# Maturing a Nanobody Against a PLP-Dependent Aminotransferase Fold

The target is an aminotransferase class I/II-fold, pyridoxal phosphate-dependent enzyme from Enterobacteriaceae; the chain shown may be a single domain of it. The binder is a nanobody. Structures and the direction of every binding change here are computed predictions, and no measurement has confirmed them.

Target sequence: NHLVASQGIYSAIGGLVHAGDEVIYFEPSFDSYAPIVRLQGATPVAIKLTVPDFAINWDEVRAAITPRTRMIIINTPHNPSGQVLS

Starting binder, the first baseline: QVQLVESVGGLVQPGDSLRLSCAASGPDFDSYRLAWFRQVPGKEREFVSHIKSTGDKKYADSVEGRFTISRDSAKRTVYLQMNTLAPEDTAAYYCAALLLGPISPNGAVLYISWGQGTLVTVSS

Here is the predicted structure of the unmutated complex.
């Protein structure tokens, strides 16, 4: 259920992200998470996906974590739950 | 929401050992991925270790072989056993809980809850 799942992520941002928080997400992305994060008063932090397979570099993710990081949106084009497990 | 409380750290000498604990309150402890990070003042917070609900463990290269992470589900507590401490290990240590949120074909969310931190000082 594509539309319902997208609403879940938007609701999570609106409900759990506060002003001053940081939210990590990945580019390229079809989704417009950055504006919704900014609407909460928070800062979106983009990490570029690794070419050519668009995989997450978890070393870069760990390096981007700060005391203000509250959420990581795993928005890869495919297999986002598999990416979470690594 | 998960609340995390670290044990009191300490001042130790090089070569000493110290064990940190972090008590977690909140629902679904067995589903958390638990982690330790550390931060030297003026530097960025760095990953130390994590343990998944399955018991799988990961360590930063700088601590592998010296530090051991473990968890006790009955006590809702994660531990960091730090052996062979060196002055380079001096830092504020933070316990963290990573909780899986909504999953969809278009994305998934991880939430991070942080403890208050505890100072470990290794004197030279």
């Amino acid at each position: 259920n594509h539309l319902v799942a997208s609403q879940g992520i938007y609701s999570a941002i609106g409900g759990l992200v506060h002003a001053g928080d940081e939210v990590i997400y990945f580019e390229p992305s079809f989704d417009s998470y950055a504006p919704i994060v900014r609407l909460q008063g928070a800062t979106p932090v983009a990490i570029k996906l690794t070419v050519p397979d668009f995989a997450i570099n978890w070393d870069e993710v760990r390096a981007a974590i700060t005391p203000r990081t509250r959420m990581i949106i795993i928005n890869t084009p495919h297999n986002p739950s598999g990416q979470v497990l690594s | 929401q998960v609340q995390l409380v670290e044990s009191v750290g300490g001042l130790v000498q090089p070569g000493d050992s110290l064990r940190l604990s972090c008590a977690a309150s909140g629902p679904d402890f067995d589903s958390y991925r638990l982690a330790w990070f550390r931060q030297v003042p003026g530097k960025e917070r760095e990953f130390v270790s994590h343990i998944k609900s399955t018991g799988d463990k990961k360590y930063a290269d700088s601590v592998e072989g010296r530090f051991t992470i473990s968890r006790d589900s009955a006590k809702r507590t994660v531990y960091l056993q730090m052996n062979t401490l060196a002055p380079e290990d001096t830092a504020a240590y933070y316990c963290a809980a990573l909780l899986l949120g909504p999953i969809s074909p278009n994305g998934a969310v991880l939430y991070i809850s942080w403890g208050q931190g505890t100072l470990v000082t290794v004197s030279s």

Residues are numbered sequentially along each chain. The site poses a mixed chemical problem. A target strand, Met71 to Ile74, offers backbone groups that want hydrogen-bonding partners. Around it lie oily side chains, including Ile9, Leu16, Val84 and Leu85, while Arg62 and Arg70 bring positive charge. The binder meets the strand with its third variable loop, CDR3: the backbones of Ala108, Leu110 and Ile112 pair with target Ile74, Ile72 and Arg70. A good side chain must suit its neighbors without disturbing that pairing.

## 1. Positions 103, 106, 107 and 111

Think of p.Ile103Val + p.Asn106His + p.Gly107Ile + p.Tyr111Leu, all in CDR3, as a predicted upgrade to binding. All four swaps enter the baseline. Ile103 only grazes target Ser81, whereas Val103 packs against Gly8 and Ile9. Residue 106 trades loose contacts for backbone pairing with target Thr76. Ile107 covers Ile9 and Asn75, and Leu111 keeps Leu16 and Met71 but gives up Ala12. Ile107 probably helps by offering an oily side chain where glycine has none, though the swaps are not tested separately.

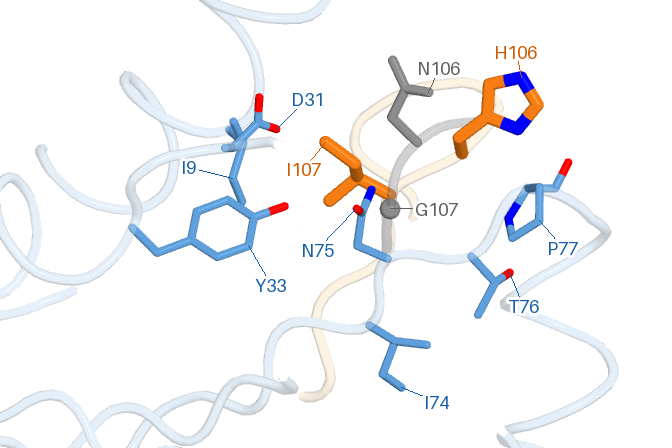
Close-up of p.Asn106His and p.Gly107Ile near target Ile9, Asn75 and Thr76, with the old side chains gray, the new ones orange and the target's residues blue. Only one of the repeated predictions is pictured each time, with dashes for its possible hydrogen bonds; the description keeps to bonds found in a majority of the models.

## 2. Positions 106, 109, 110 and 113

CDR3 swaps p.His106Thr + p.Val109Gly + p.Leu110Met + p.Ser113Arg in the binder — predicted to weaken binding to the target severely. The baseline stays. There, Val109 packs on target Met71 and Ile73, Leu110 pairs with and covers Ile72, and Ser113 lies near Arg70. The model finds no trustworthy placement for the mutant, so its new contacts cannot be read. One plausible problem is Arg113, which brings positive charge toward the target's own Arg70.

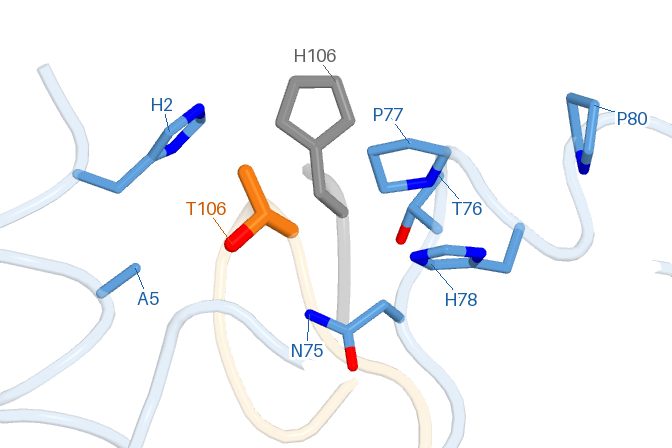
Close-up of p.His106Thr near target Asn75, Thr76 and Pro77.

## 3. Positions 33, 50, 103 and 107

Note: p.Arg33Ser + p.His50Trp + p.Val103Glu + p.Ile107Tyr, spread over all three CDRs, is expected to weaken the complex with the target. The baseline is kept. Ser33 loses the Arg33 side chain's hydrogen bond to the backbone of target Ser86. Trp50 gains packing on Leu85, and Tyr107 touches Gly8 and Ile9, with its side chain bonding to their backbone. Glu103, however, drops Val103's contacts with those same two residues. A charged side chain probably suits oily Ile9 poorly.

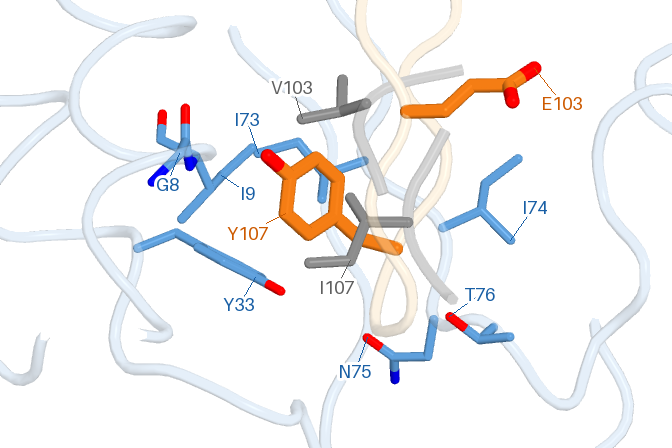
Close-up of p.Val103Glu and p.Ile107Tyr near target Gly8, Ile9 and Thr76.

## 4. Positions 50, 106, 110 and 111

Predicted effect on affinity, p.His50Trp + p.His106Phe + p.Leu110Phe + p.Leu111Asp: strongly detrimental. None of these CDR2 and CDR3 swaps is carried forward. In the baseline, Leu110 covers target Ile72 and Val84, while Leu111 rests on Leu16 and Met71. The mutant's placement is too uncertain to describe. Asp111 is a likely contributor, since it puts a charge where the baseline makes oily contact.

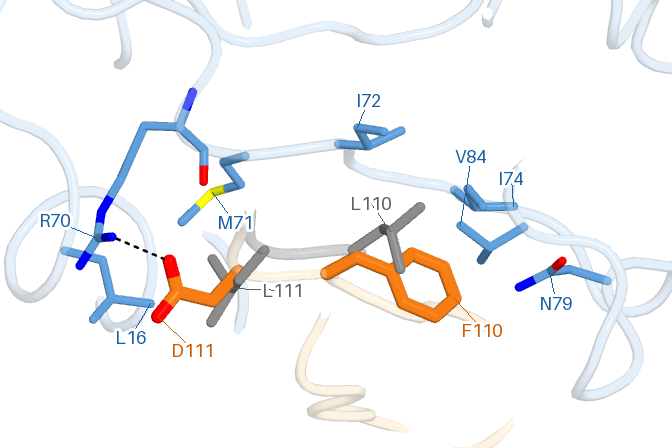
Close-up of p.Leu110Phe and p.Leu111Asp near target Leu16, Met71, Ile72 and Val84.

## 5. Positions 52 and 105

Think of p.Lys52Asp + p.Pro105Gly, in CDR2 and CDR3, as a predicted downgrade to binding. The baseline does not change. Lys52 sits loosely by target Leu85 and Ser86, and Asp52 touches nothing steadily. Residue 105 moves from a faint contact with Pro80 to one with Ala5. Elsewhere, Leu110 gains Ile74, but Leu100 loses Val84 and Val103 loses Gly8 and Ile9. These losses fit the result without showing which swap causes them.

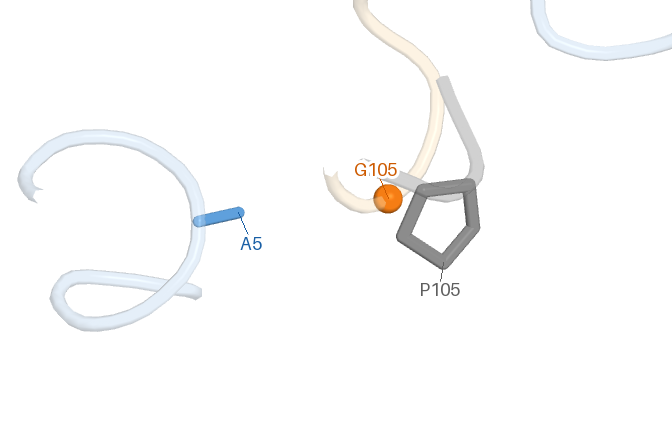
Close-up of p.Pro105Gly near target Ala5.

## 6. Positions 52 and 103

CDR2 and CDR3 swaps p.Lys52Ser + p.Val103Met in the binder — predicted to leave binding to the target about as it is. The baseline stays in place. Ser52 still brushes target Leu85 but no longer Ser86. Met103 packs on Gly8 and Ile9, just as Val103 does. The simplest inference is that this spot accepts either uncharged, oily side chain.

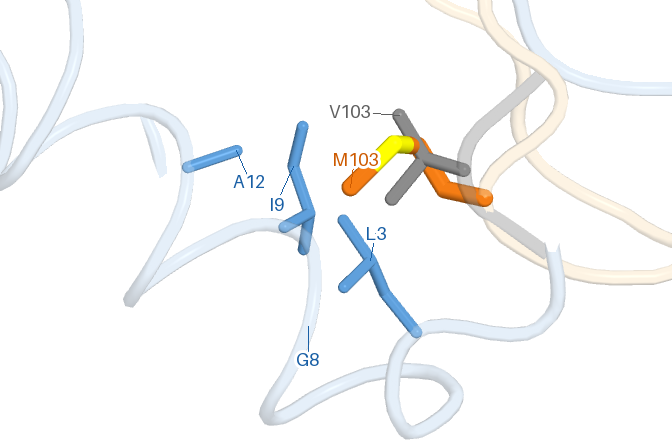
Close-up of p.Val103Met near target Gly8, Ile9 and Ala12.

## 7. Positions 100 and 104

Note: p.Leu100Phe + p.Ser104Gly, both in CDR3, is expected to strengthen the complex with the target. Both swaps join the baseline. Leu100 packs on target Ser81 and Val84; Phe100 covers Ile74, Val84 and Leu85. Ser104 barely meets Ala5, and Gly104 makes no steady contact. His106 gains a further backbone bond to Thr76, while Val103 loses Gly8. The larger aromatic ring probably covers more of the oily surface, although Gly104's share is unknown.

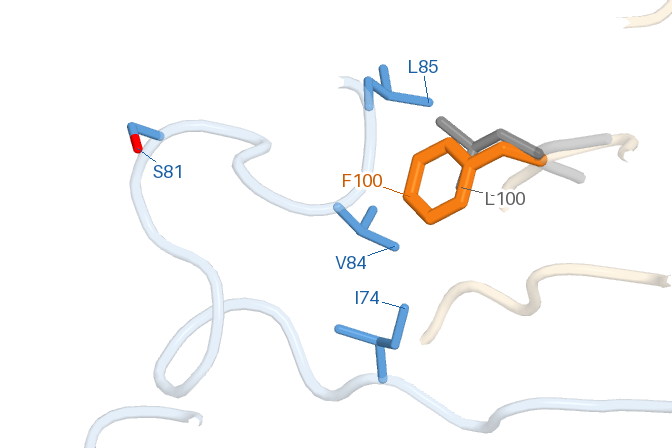
Close-up of p.Leu100Phe near target Ile74, Ser81, Val84 and Leu85.

## 8. Positions 54 and 109

Predicted effect on affinity, p.Thr54Gly + p.Val109Ile: none to speak of. The baseline is retained. Residue 54, in CDR2, has no steady target contact before or after. In CDR3, Ile109 keeps Val109's packing on target Met71 and Ile73 and adds Leu3. Both side chains are oily and similar in size, which may be why so little changes.

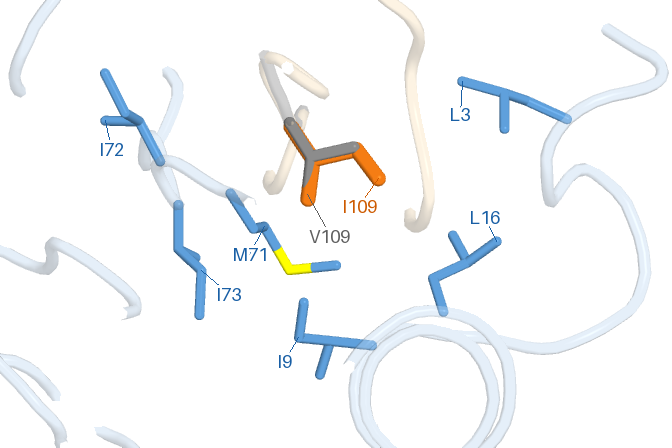
Close-up of p.Val109Ile near target Leu3, Met71 and Ile73.

## 9. Positions 33, 107, 110 and 112

Think of p.Arg33Thr + p.Ile107Thr + p.Leu110Glu + p.Ile112Pro, in CDR1 and CDR3, as a severe predicted downgrade to binding. The baseline remains. Its Ile107 packs on target Ile9, Leu110 pairs with and covers Ile72, and Ile112 pairs through its backbone with Arg70. The mutant has no dependable placement to compare. Glu110 probably hurts by setting a charge against oily Ile72.

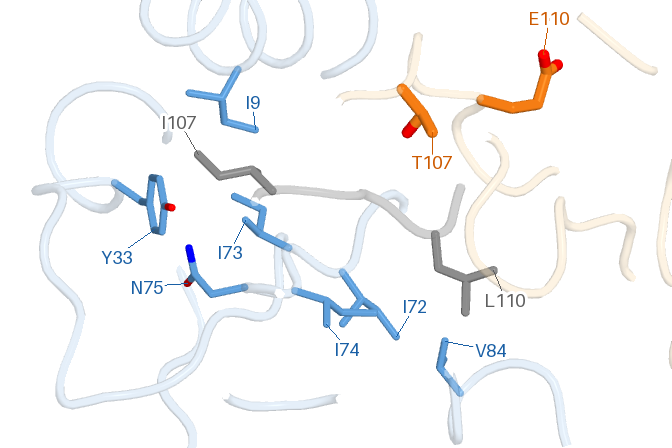
Close-up of p.Ile107Thr and p.Leu110Glu, laid onto the earlier design's pose, near target Ile9, Ile72 and Val84.

## 10. Positions 104, 105, 109 and 111

CDR3 swaps p.Gly104Met + p.Pro105Leu + p.Val109Ile + p.Leu111Tyr in the binder — predicted to weaken binding to the target. The baseline holds. Met104 newly packs on target Gly8 and Ile9, and Leu105 on Asn1 and Ala5. Ile109 takes up Ile9 but drops Ile73; Tyr111 takes up Arg70 but drops Met71. Phe100 also loses Ile74, Val103 loses Ile9, and His106 loses its backbone pairing with Thr76. The added bulk may push the loop off its better contacts.

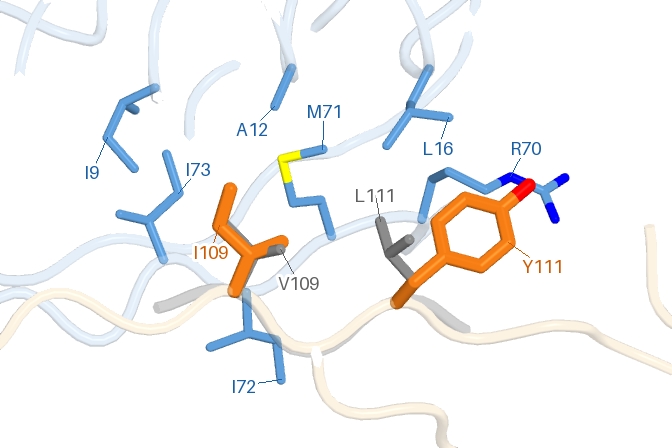
Close-up of p.Val109Ile and p.Leu111Tyr near target Ile9, Leu16, Arg70 and Met71.

## 11. Positions 103 and 111

Note: p.Val103Pro + p.Leu111Lys, both in CDR3, is expected to weaken the complex with the target greatly. The baseline stands. In it, Val103 packs on target Ile9 and Ala12, and Leu111 on Leu16 and Met71. No reliable pose emerges for the mutant. Lys111 likely fits badly, being charged beside oily residues and positive like nearby Arg70.

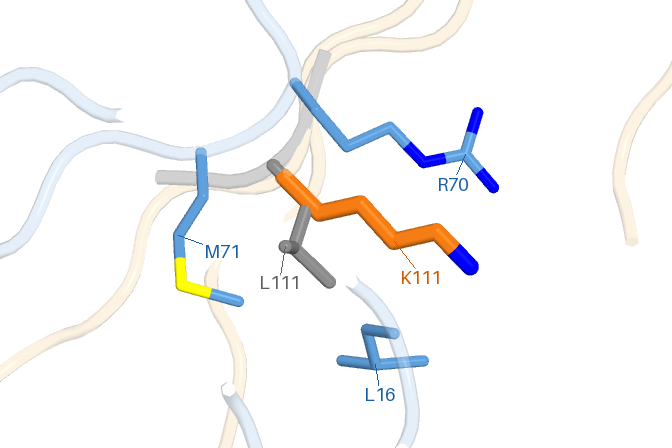
Close-up of p.Leu111Lys near target Leu16, Arg70 and Met71.

## 12. Positions 103, 104, 108 and 111

Predicted effect on affinity, p.Val103Gly + p.Gly104Ala + p.Ala108Val + p.Leu111Tyr: strongly detrimental. These CDR3 swaps are set aside. Gly103 loses target Ile9 and Ala12, while Ala104 gains Ala5. Val108 keeps the backbone pairing with Ile74 and adds Thr76. Tyr111 holds Leu16 but not Met71, Phe100 loses Ile74 and Val109 loses Ile73. Glycine's lack of a side chain at 103 probably leaves oily surface uncovered.

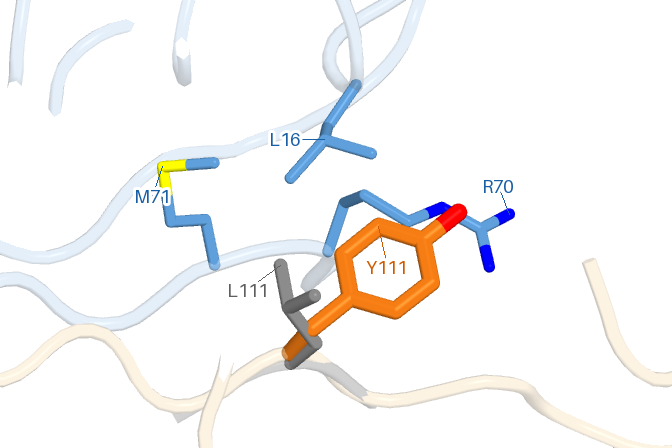
Close-up of p.Leu111Tyr near target Leu16, Arg70 and Met71.

## 13. Positions 104, 110, 111 and 112

Think of p.Gly104Leu + p.Leu110Phe + p.Leu111Tyr + p.Ile112Phe, all in CDR3, as a severe predicted downgrade to binding. The baseline is unchanged. Its residues 110 and 112 pair with target Ile72 and Arg70, and Leu111 covers Leu16 and Met71. The mutant's pose is not credible enough to interpret. All four swaps add bulk, perhaps more than this close-packed stretch can hold.

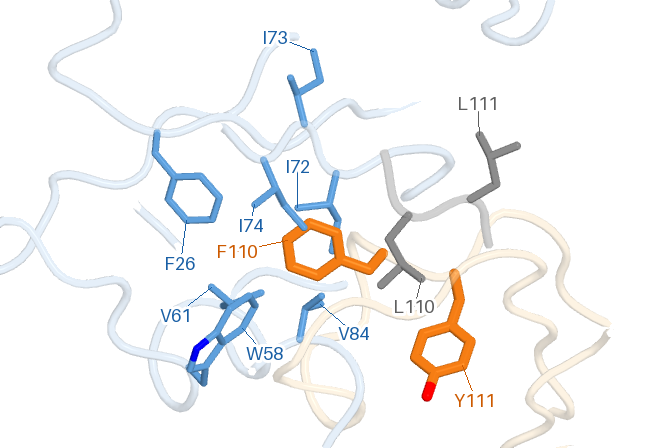
Close-up of p.Leu110Phe and p.Leu111Tyr, laid onto the earlier design's pose, near target Ile72, Ile73, Ile74 and Val84.

## 14. Positions 33, 106, 107 and 108

CDR1 and CDR3 swaps p.Arg33Val + p.His106Leu + p.Ile107Met + p.Ala108Trp in the binder — predicted to leave binding to the target roughly as it is. The baseline persists. Val33 packs on target Leu85, Leu106 on Pro77, and Met107 on Ile9, Tyr33 and Ile73. Trp108 keeps the pairing with Ile74, spreads over Thr76, His78, Asn79 and Pro80, and bonds through its side chain to His78's backbone. Phe100 gives up Ile74 for Ser81 and Pro80. The contacts do not explain why so many additions bring no predicted gain.

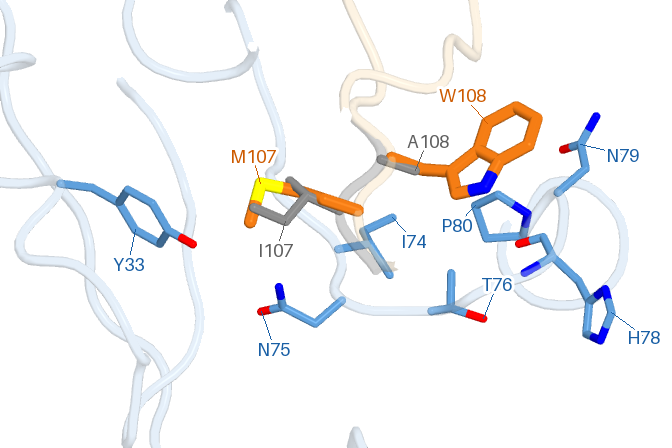
Close-up of p.Ile107Met and p.Ala108Trp near target Tyr33, Thr76, His78 and Pro80.

## 15. Positions 52, 53, 58 and 109

Note: p.Lys52Asp + p.Ser53Thr + p.Lys58Tyr + p.Val109Ile, in CDR2 and CDR3, is expected to strengthen the complex with the target. All four swaps become part of the baseline. The three CDR2 residues make no steady target contact afterward. Ile109 adds Leu3 to Met71 and Ile73. Arg33 gains Ser81, and Phe37 and Phe47 gain Leu85, while Phe100 loses Val84 and His106 loses its backbone bonds to Thr76. Removing Lys58 may ease the like-charge clash with target Arg62 seen in the starting design.

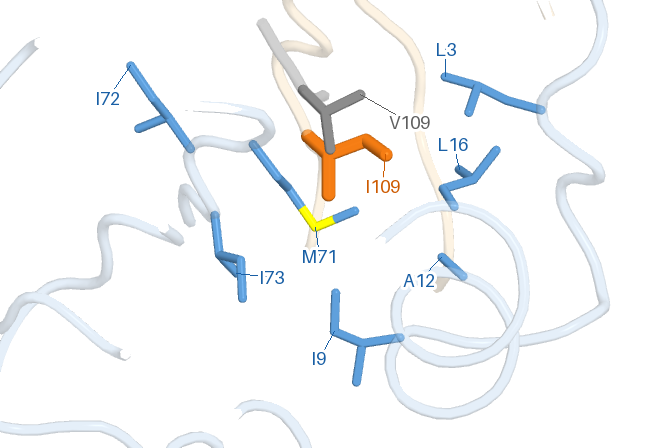
Close-up of p.Val109Ile near target Leu3, Met71 and Ile73.

## 16. Positions 105 and 108

Predicted effect on affinity, p.Pro105Gly + p.Ala108Leu: strongly detrimental. Neither CDR3 swap is adopted. Gly105 gains backbone pairing with target Thr76, and Leu108 packs on Ile9, Met71 and Ile73, but residue 108 loses its backbone pairing with Ile74. The whole binder also sits differently, so the contacts cannot show which swap is responsible.

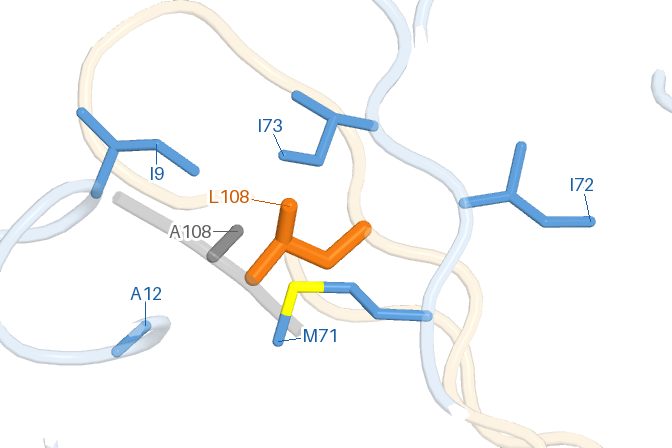
Close-up of p.Ala108Leu, with the old binder laid onto the new pose, near target Ile9, Met71 and Ile73.

## The best design

The overall best is the baseline set by the mutant at positions 52, 53, 58 and 109. It is predicted to bind far better than the start, with moderate confidence in its interface.

Final binder: QVQLVESVGGLVQPGDSLRLSCAASGPDFDSYRLAWFRQVPGKEREFVSHIDTTGDKYYADSVEGRFTISRDSAKRTVYLQMNTLAPEDTAAYYCAALLFGPVGPHIAILLISWGQGTLVTVSS

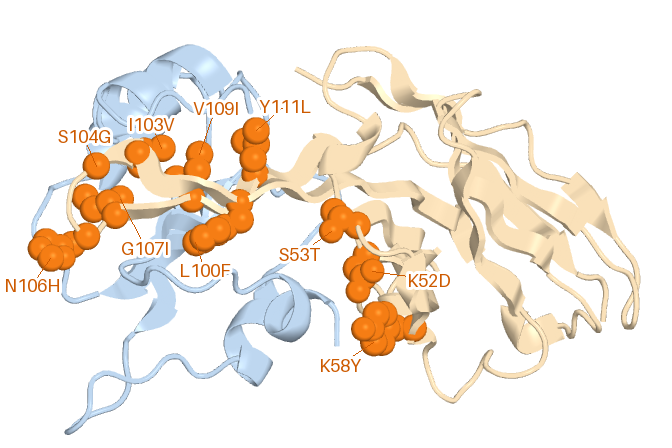
The whole final complex, with the target pale blue, the binder pale orange and the side chains that differ from the start as orange spheres.

## What this target wants from a binder

The predictions favor a CDR3 whose backbone pairs with the target strand at 108, 110 and 112. Leu110 looks worth keeping: methionine, phenylalanine and glutamate there all appear in strongly weakened mutants, though always alongside other swaps.

Around that core, they favor oily side chains of fitting size. Valine suits 103 and methionine seems tolerated, while glutamate, proline and glycine appear only in losing mutants. Isoleucine suits 107, facing target Ile9. Valine or isoleucine serves at 109, over Met71 and Ile73. Leucine looks best at 111; tyrosine, aspartate and lysine all coincide with losses. Phenylalanine at 100 reaches the oily patch and, in the final model, Pro77 to Pro80.

Gly104 and Pro105 are best left alone, since every later change to them accompanies a loss. The predictions also caution against charge at 103, 110 and 111, and against extra positive charge near target Arg62 and Arg70. Because most swaps were tested in groups, these are leanings rather than rules, and more contacts do not guarantee better predicted binding.